# Mutating an antibody Fv against a DUF721 domain-containing protein

Target, a DUF721 domain-containing protein (residues unprefixed): MYRDDRNRYNNTKSLQEILSDIVDSPALSRGIKESRAIQAWPIVLGPSVARITTQVKFYKGVLYVNLNSSIIRSELLMHKTKIIESLNREAGGKVVYDLVIR

Starting Fv (heavy chain H:, light chain L:, each numbered sequentially): VH: EVKLVESGGGLVAPGGSLKLSCAASGFDFDFYTMSWVRQTPEKRLEWVAYIEVIFGDSYYPDTVKGRFTISRDNAKNTLYLQMSSLKSEDTAIYYCIRLSFADRYWGQGTTLTVSS VL: DVLMTQTPLSLPVSLGDQASISCRSSQTLVSSNGESLLEWYLQKPGQSPKLLIYRSSNRASGVPDRFSGSGSGTDFTLKISRVEAEDLGVYYCFQRPVDFITFGGGTKLEIK

The two are predicted to dock like this:
């Protein structure tokens, strides 16, 4: 479970729910977690998207991704929330807050 | 604790079919890319199938394309490999893998033998 | 398509020896941020493969520091500074290009 964009409706997650949503690794620095998020892009999106991805970089909580396809860009934006959640699970904590696809 | 338990292996005649299952627990299955890898009797490791997490698209090497189908049931936390038109070359131990950037989780494997 | 070539195919050693295993890929494949996708696995008899080294040189959790990985581009090396009995098994290099997953052919580390 996990994902509960209704934080205000269900204001408090139990410790078990928080740990089950995203495994936070306090021993990892934020910079390491950001690097893991960048490198998880091809795993999360698969080879077809990875092949057309020309750049992935991170700035102030936002992952910026350049693609060679406007059609794929539109499809990815429709799944933005799940992509962010999958990337943060790979990173070991919530370091990606937004995804910008150019 | 992440656990991956494969099942469904066995002895099958050439041209036959078999479906492998992989029961997953200890993680949010819906958010991870999953894969099958096999180890031949010669101890070579070969990628067999890959299903990505966002679109559910599946990918295969040419050696199995058209004969094997990877699928997942997120409600049951289960990964599948449907195999058909089996050949003696498909004899191997089949491993279920959760693909993560820094960690790789492998099951114990299930053995398929294709023999007359 | 990436071809991964490991040498040697068999490496007989005595306990306490240094061992060196090479892996060469047919393509230079790196992540979009320039980091290597090369990994090393060890498979002990009767077990599934276990991750040993990721991103060419980083030891996985619990891996002793006698294991070291190096290299970049297309040429990679795994070194074991003092071989112990628990290190015996088959070592695989593995490179995950974005299109498919490719393994090296394996190197069996065994006692002379």
């Amino acid at each position: 479970m996990y994902r509960d964009d209704r934080n205000r409706y269900n204001n408090t997650k139990s410790l078990q729910e928080i740990l089950s949503d995203i495994v936070d690794s306090p021993a990892l620095s934020r910079g390491i977690k950001e690097s893991r998020a960048i490198q998880a892009w091809p795993i999360v999106l698969g080879p077809s998207v990875a092949r057309i991805t020309t750049q992935v970089k991170f700035y102030k909580g936002v992952l910026y991704v350049n693609l060679n396809s406007s059609i794929i860009r539109s499809e990815l934006l429709m799944h933005k929330t799940k992509i962010i959640e999958s990337l943060n699970r790979e990173a070991g904590g919530k370091v990606v807050y937004d995804l910008v696809i150019r | 604790e992440v656990k991956l338990v494969e099942s469904g292996g066995g002895l099958v005649a050439p041209g036959g079919s078999l479906k492998l299952s992989c029961a997953a627990s200890g993680f949010d299955f819906d958010f991870y890319t999953m894969s099958w890898v096999r180890q031949t009797p010669e101890k070579r490791l070969e990628w067999v199938a890959y299903i990505e997490v966002i679109f559910g698209d599946s990918y295969y090497p040419d050696t199995v394309k058209g004969r094997f189908t990877i699928s997942r049931d997120n409600a049951k936390n289960t990964l599948y490999l449907q195999m058909s038109s089996l050949k003696s070359e498909d004899t191997a131990i089949y491993y279920c893998i959760r693909l993560s950037f820094a960690d790789r989780y492998w099951g114990q494997g299930t053995t398929l033998t294709v023999s007359s | 398509d990436v071809l991964m070539t490991q040498t040697p195919l068999s490496l007989p050693v005595s306990l306490g020896d240094q061992a060196s295993i090479s892996c060469r890929s047919s393509q230079t494949l790196v992540s979009s941020n320039g980091e290597s996708l090369l990994e090393w696995y060890l498979q002990k008899p009767g077990q599934s493969p276990k991750l040993l080294i990721y991103r060419s040189s980083n030891r996985a959790s619990g891996v002793p520091d006698r294991f070291s990985g190096s290299g970049s581009g297309t040429d990679f090396t795994l070194k074991i500074s003092r071989v112990e009995a628990e290190d015996l098994g088959v070592y695989y290099c593995f490179q995950r290009p974005v299109d498919f997953i490719t393994f090296g052919g394996g190197t069996k580390l065994e006692i002379k």

All structures and binding effects here are model predictions, and experiments might show otherwise.

## Round 1: H:Ile54 to Leu, H:Leu99 to Val

In CDR-H2, H:Ile54 sits among target residues Val44, Leu45, His79, Lys82 and Ile83. H:Leu99, in CDR-H3, grazes Ile43 and Glu90.

The variant underperforms the starting design by far in silico. The pose shifts and H:Leu54 loses Val44 and His79, while H:Val99 stays peripheral. This largely hydrophobic patch may prefer a beta-branched side chain, though neither mutation is tested alone.

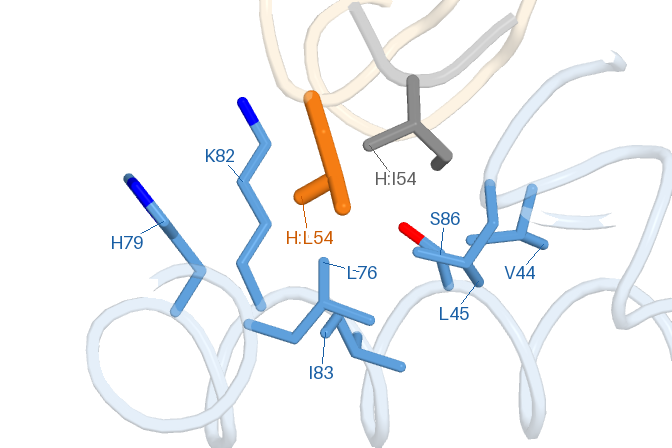
H:Ile54 to Leu near Val44, His79 and Ile83, with the old side chain gray, the new one orange and target residues blue. Dashes in these pictures mark polar contacts in a single prediction; some don't hold up in repeat predictions, and the text doesn't count them.

## Round 2: H:Asp28 to Glu, H:Phe55 to Trp

H:Asp28 of CDR-H1 forms a salt bridge with Arg89, and H:Phe55 of CDR-H2 lies against Glu75, Leu76 and His79.

Enlarging both is expected to hurt. The salt bridge survives, but H:Trp55 trades Glu75 and His79 for Leu45 and Val49, and H:Ile54 loses Leu45 as the binder moves. The larger ring probably crowds its neighbor.

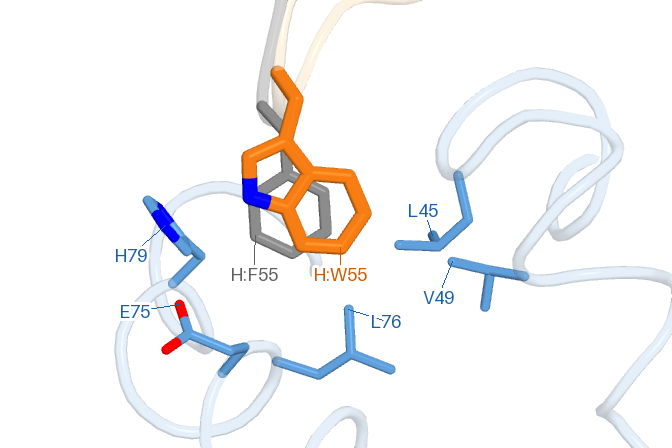
H:Phe55 to Trp among Leu45, Val49, Leu76 and His79.

## Round 3: H:Asp28 to Thr, L:Glu35 to Pro

Two acids are replaced: H:Asp28, which pairs with Arg89, and L:Glu35 of CDR-L1, which hydrogen-bonds to Gln39.

This design underperforms in silico. H:Thr28 touches Ile18 and bonds to Asp21 instead, while L:Pro35 hardly reaches Gln39. The new contacts apparently cannot repay the lost polar interactions.

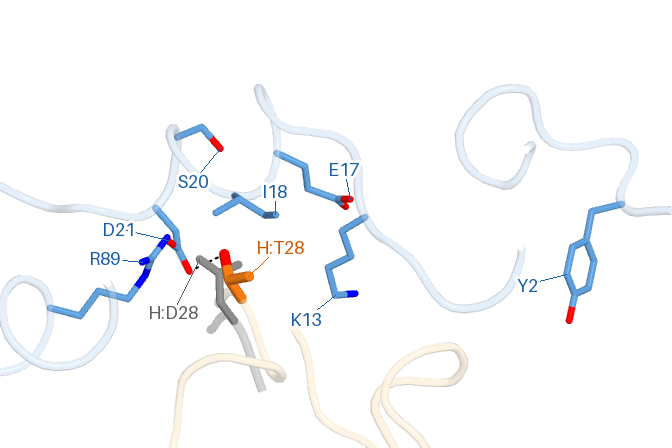
H:Asp28 to Thr with Ile18, Asp21 and Arg89.

## Round 4: H:Asp28 to Val, H:Phe31 to Asn, L:Glu35 to Tyr

The partners of Arg89 and Gln39 change again, along with H:Phe31 of CDR-H1, which covers Lys82, Glu85 and Arg89 and bonds through its backbone to Ser86.

Together these mutations are expected to hurt greatly. The binder cannot be placed reliably, so its contacts are unknown. Removing a salt bridge and a broad ring from one loop is a plausible cause.

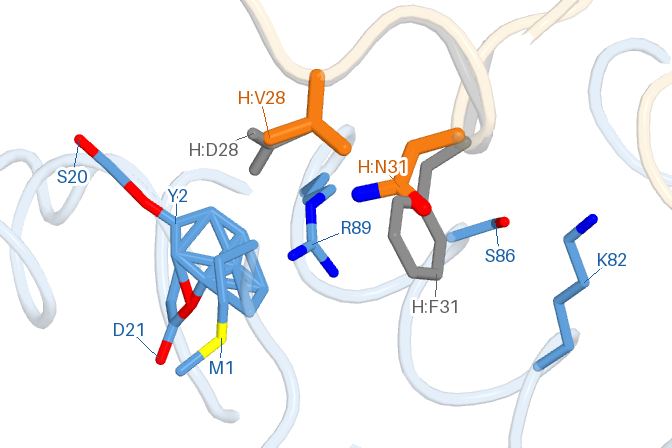
H:Phe31 to Asn and H:Asp28 to Val, laid onto the earlier pose near Lys82, Ser86 and Arg89.

## Round 5: H:Asp30 to Glu, H:Phe101 to Ile

The backbone of H:Asp30, in CDR-H1, bonds to Lys82. H:Phe101 of CDR-H3 rests on Arg36 and Gln39, with a backbone hydrogen bond to Glu90.

The variant outperforms the start in silico and becomes the current lead, carrying both mutations forward. Both backbone bonds persist, and H:Ile101 adds packing against Ile43 and Glu90. A compact, branched hydrophobe may fit between these helical residues better than a flat ring, although H:Glu30 could also contribute.

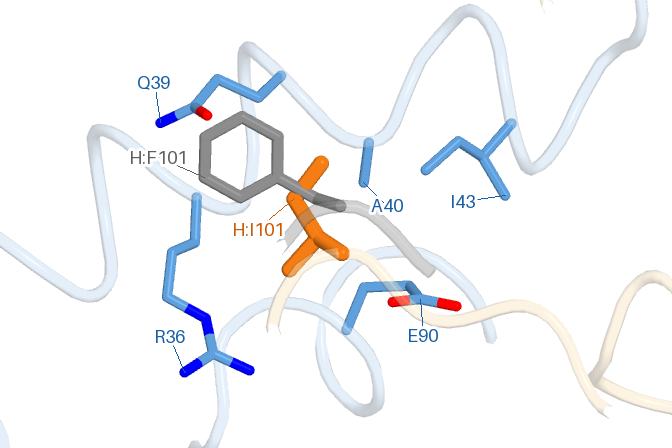
H:Phe101 to Ile among Arg36, Gln39, Ile43 and Glu90.

## Round 6: H:Phe31 to Leu, L:Val98 to Arg

In the current lead, H:Phe31 spans Lys82, Glu85, Ser86 and Arg89, while L:Val98 of CDR-L3 brushes Pro47 and Ala50.

The pair is expected to hurt. H:Leu31 keeps the same partners and L:Arg98 only skims Pro47, but the pose changes and H:Glu30 loses its bond to Lys82. Leucine may cover this helix less well than a ring, or the added charge may be unwelcome.

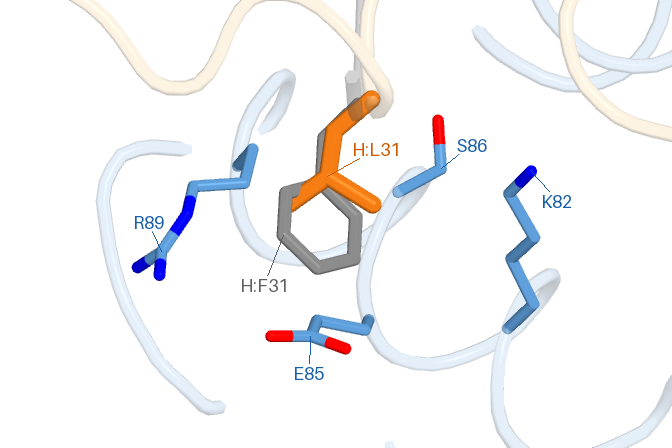
H:Phe31 to Leu against Lys82, Glu85, Ser86 and Arg89.

## Round 7: H:Phe31 to Tyr, L:Ser31 to Ile, L:Asn33 to Leu

H:Phe31 lies along that same helix. In CDR-L1, L:Ser31 has no lasting contact, and L:Asn33 grazes Ile38 and Val56.

In silico, the trio underperforms the current lead. H:Tyr31 keeps its backbone bond to Ser86 but stops packing there. The binder shifts, L:Val98 gains Ala50, and H:Glu30 loses its Lys82 bond. Both new light-chain hydrophobes find little to touch, which may be the cost.

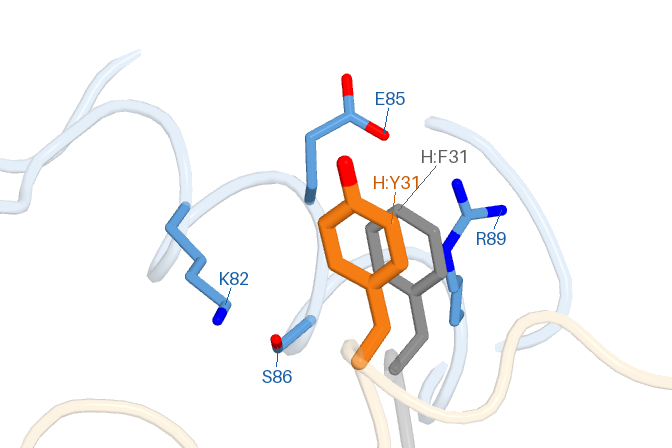
H:Phe31 to Tyr near Lys82, Glu85 and Arg89, with the old binder laid onto the new pose.

## Round 8: H:Val53 to Pro, L:Val30 to Asp, L:Ser31 to Ile

H:Val53 of CDR-H2 makes a backbone hydrogen bond to Lys82. Neither CDR-L1 residue steadily meets the target.

The variant underperforms severely in silico and yields no trustworthy pose. Altered loop shapes are possible, but there are no contacts to show which mutation matters.

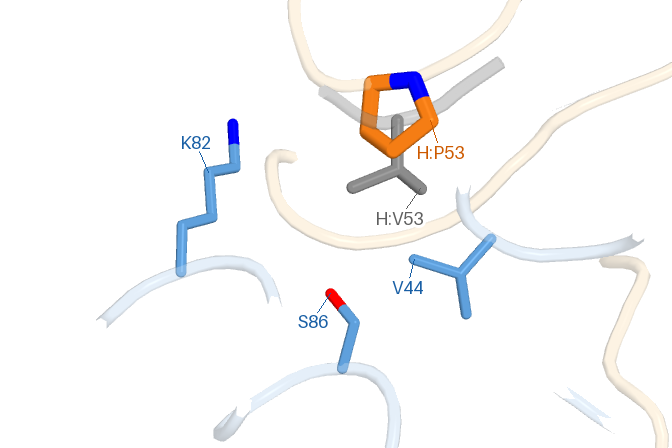
H:Val53 to Pro, laid onto the earlier pose beside Val44, Lys82 and Ser86.

## Round 9: H:Phe31 to Tyr, H:Glu52 to Thr, H:Ile54 to Val

H:Phe31 covers the helix from Lys82 to Arg89. In CDR-H2, H:Glu52 touches Leu45 and Gly46, and H:Ile54 contacts Val44, Leu45, His79, Lys82 and Ile83.

This combination is expected to help, and all three mutations enter the current lead. H:Tyr31 retains its partners, H:Thr52 keeps Leu45, and H:Val54 holds Leu45, His79 and Ile83. In the adjusted pose H:Val53 packs against Lys82, while H:Glu30 and H:Tyr50 lose hydrogen bonds to Lys82 and Ile43, respectively. Removing a charge beside Leu45 while preserving beta-branching at H:54 may explain the gain, but no mutation is isolated.

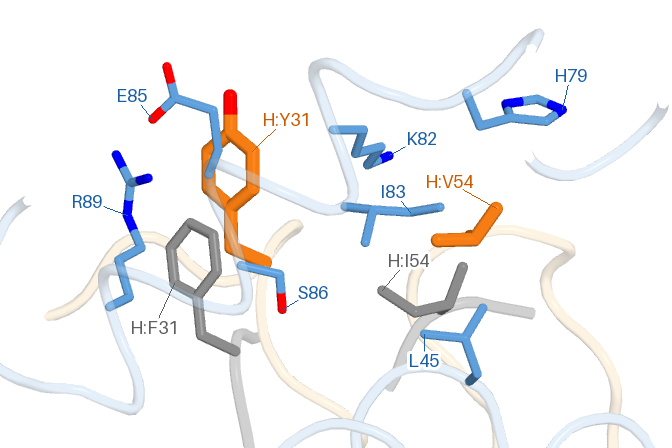
H:Ile54 to Val and H:Phe31 to Tyr with Leu45, His79, Ile83 and Arg89.

## Round 10: H:Ala102 to Thr, L:Val30 to Asp

H:Ala102 of CDR-H3 just reaches Arg36, and L:Val30 has no stable partner.

The result underperforms the new lead in silico. H:Thr102 packs against Arg36, yet L:Glu35 loses its hydrogen bond to Gln39. L:Asp30, still unengaged, may disturb CDR-L1 by adding another negative charge.

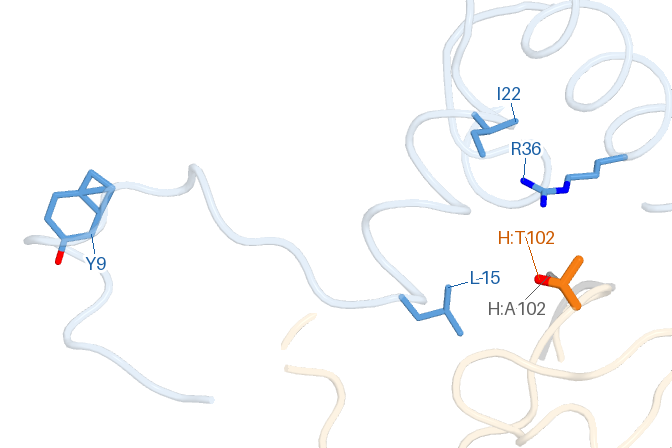
H:Ala102 to Thr near Leu15, Ile22 and Arg36.

## Round 11: H:Asp57 to Glu, L:Glu35 to Tyr

H:Asp57 of CDR-H2 makes no consistent contact, whereas L:Glu35 bonds to Gln39.

These mutations are expected to hurt. The binder repositions, H:Glu57 brushes Ser48, and L:Tyr35 leans on Gln39 while bonding to the target's Ser35. That bond may be a poor substitute for the original one to Gln39.

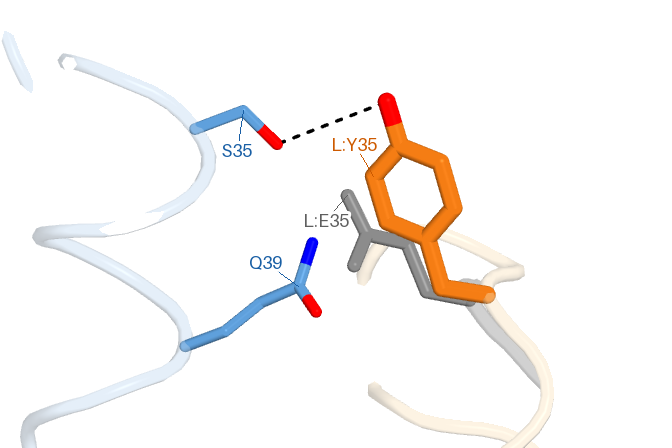
L:Glu35 to Tyr beside target Ser35 and Gln39, with the old binder laid onto the new pose.

## Round 12: H:Thr33 to Leu, H:Val53 to Pro, L:Val98 to Leu

H:Thr33 of CDR-H1 bonds to the Ile43 backbone, H:Val53 touches Val44 and Lys82, and L:Val98 skims Pro42.

The variant performs about equally in silico, so the current lead stays. H:Leu33 packs against Ile43, H:Pro53 against Val44 and Ser86, and L:Leu98 against Pro42. As the pose shifts, H:Val54, H:Phe55 and H:Ser100 gain packing, while H:Asp28, H:Tyr50 and H:Thr52 lose some. Gains and losses seem to cancel, and proline at H:53 is tolerable in this company.

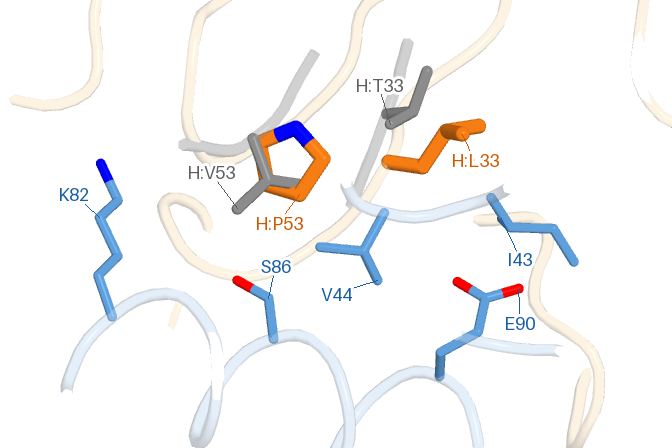
H:Val53 to Pro and H:Thr33 to Leu with Ile43, Val44 and Ser86.

## Round 13: H:Asp57 to Glu, L:Ser31 to Ile

Neither original residue holds a steady contact with the target.

In silico, the pair underperforms. H:Glu57 scarcely meets Ser48 and L:Ile31 finds no partner, while the pose moves and L:Glu35 loses its Gln39 bond. The harm therefore looks indirect.

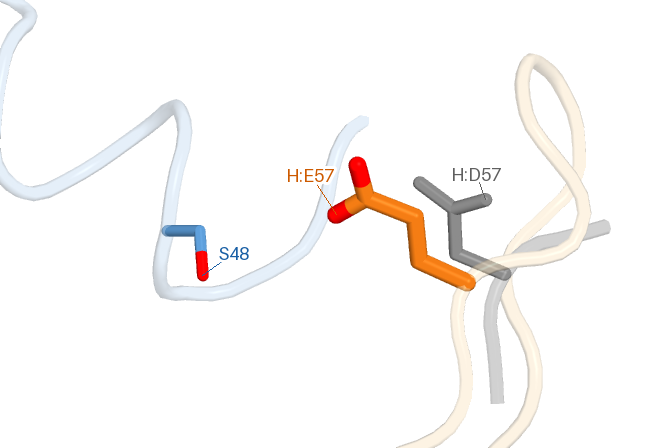
H:Asp57 to Glu beside Ser48.

## Round 14: H:Asp57 to Glu, L:Val30 to Asp, L:Ser36 to Asn

All three original residues, including L:Ser36 of CDR-L1, lack lasting target contacts.

Changing them is expected to hurt. H:Glu57 grazes Leu45 and Ser48, and the light-chain replacements remain unengaged. The binder shifts, parting H:Val53 from Val44 and breaking the bond between L:Glu35 and Gln39. Peripheral mutations again seem to unsettle useful contacts.

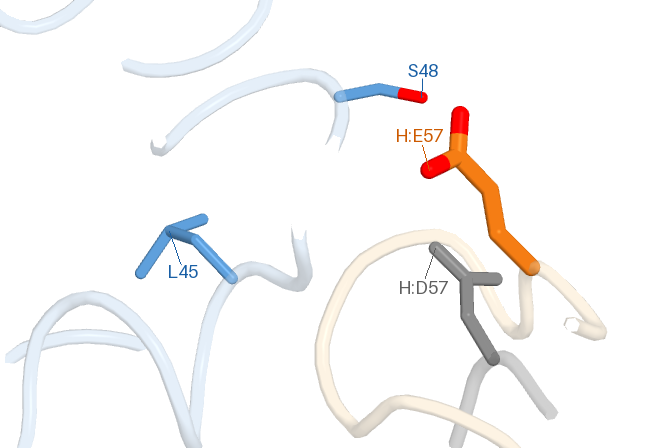
H:Asp57 to Glu near Leu45 and Ser48.

## Round 15: H:Phe55 to Asp, H:Ala102 to Met, L:Val98 to Trp

H:Phe55 rests against Glu75, Leu76 and His79. H:Ala102 lightly touches Arg36, as L:Val98 does Pro42.

The design underperforms by a wide margin in silico. H:Asp55 retains only His79, and neither enlarged residue gains a partner. The shifted binder adds packing at Lys82 and Gly46, but CDR-H2 loses contacts with Val44, Leu45 and Ser48. Aspartate likely leaves Leu76 uncovered and repels Glu75.

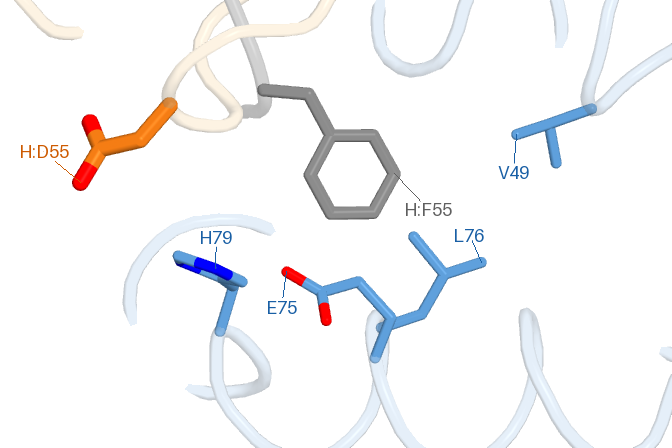
H:Phe55 to Asp with Glu75, Leu76 and His79.

## Round 16: H:Ile101 to Met, H:Ala102 to Ser

H:Ile101 nestles among Arg36, Gln39, Ala40, Ile43 and Glu90, while H:Ala102 brushes Arg36.

The two mutations are expected to hurt. H:Met101 keeps the backbone bond to Glu90 but no longer packs there, H:Ser102 remains marginal, and a shift brings L:Ser61 against Gln16. Flexible methionine may fill this site less snugly than isoleucine.

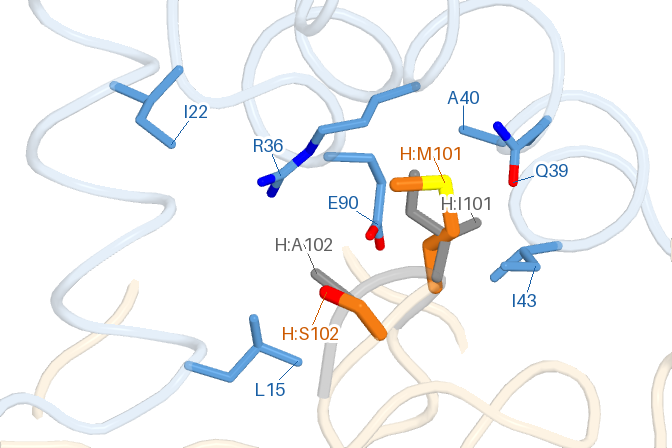
H:Ile101 to Met and H:Ala102 to Ser near Arg36, Ile43 and Glu90.

## The final design

The best design is the round 9 variant, which outperforms the start in silico with a moderately confident predicted interface. It carries H:Asp30 to Glu, H:Phe31 to Tyr, H:Glu52 to Thr, H:Ile54 to Val and H:Phe101 to Ile.

Final sequence: VH: EVKLVESGGGLVAPGGSLKLSCAASGFDFEYYTMSWVRQTPEKRLEWVAYITVVFGDSYYPDTVKGRFTISRDNAKNTLYLQMSSLKSEDTAIYYCIRLSIADRYWGQGTTLTVSS VL: DVLMTQTPLSLPVSLGDQASISCRSSQTLVSSNGESLLEWYLQKPGQSPKLLIYRSSNRASGVPDRFSGSGSGTDFTLKISRVEAEDLGVYYCFQRPVDFITFGGGTKLEIK

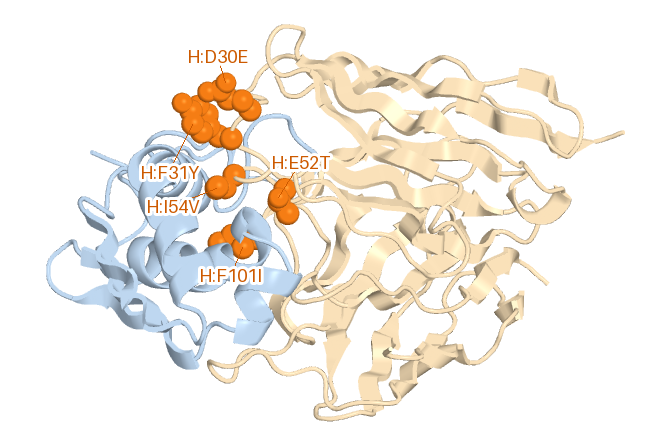
The final complex, with the target pale blue, the binder pale orange and side chains that differ from the start as orange spheres.

## What this target wants

The predictions favor an interface carried by the heavy chain, although grouped mutations make each preference an inference. Beta-branched hydrophobes suit two sites: H:101 near Ala40 and Ile43, and H:54 against Leu45, His79 and Ile83. They are supported by phenylalanine at H:55, an aromatic ring at H:31 and a small neutral residue at H:52.

Around this core, the favored designs keep H:Asp28 paired with Arg89, H:Tyr59 bonded to Ser48 and L:Glu35 bonded to Gln39. The predictions argue against leucine at H:54, charge or extra bulk at H:55, lengthening H:Asp57, and adding acids or hydrophobes to CDR-L1 where they have no partner.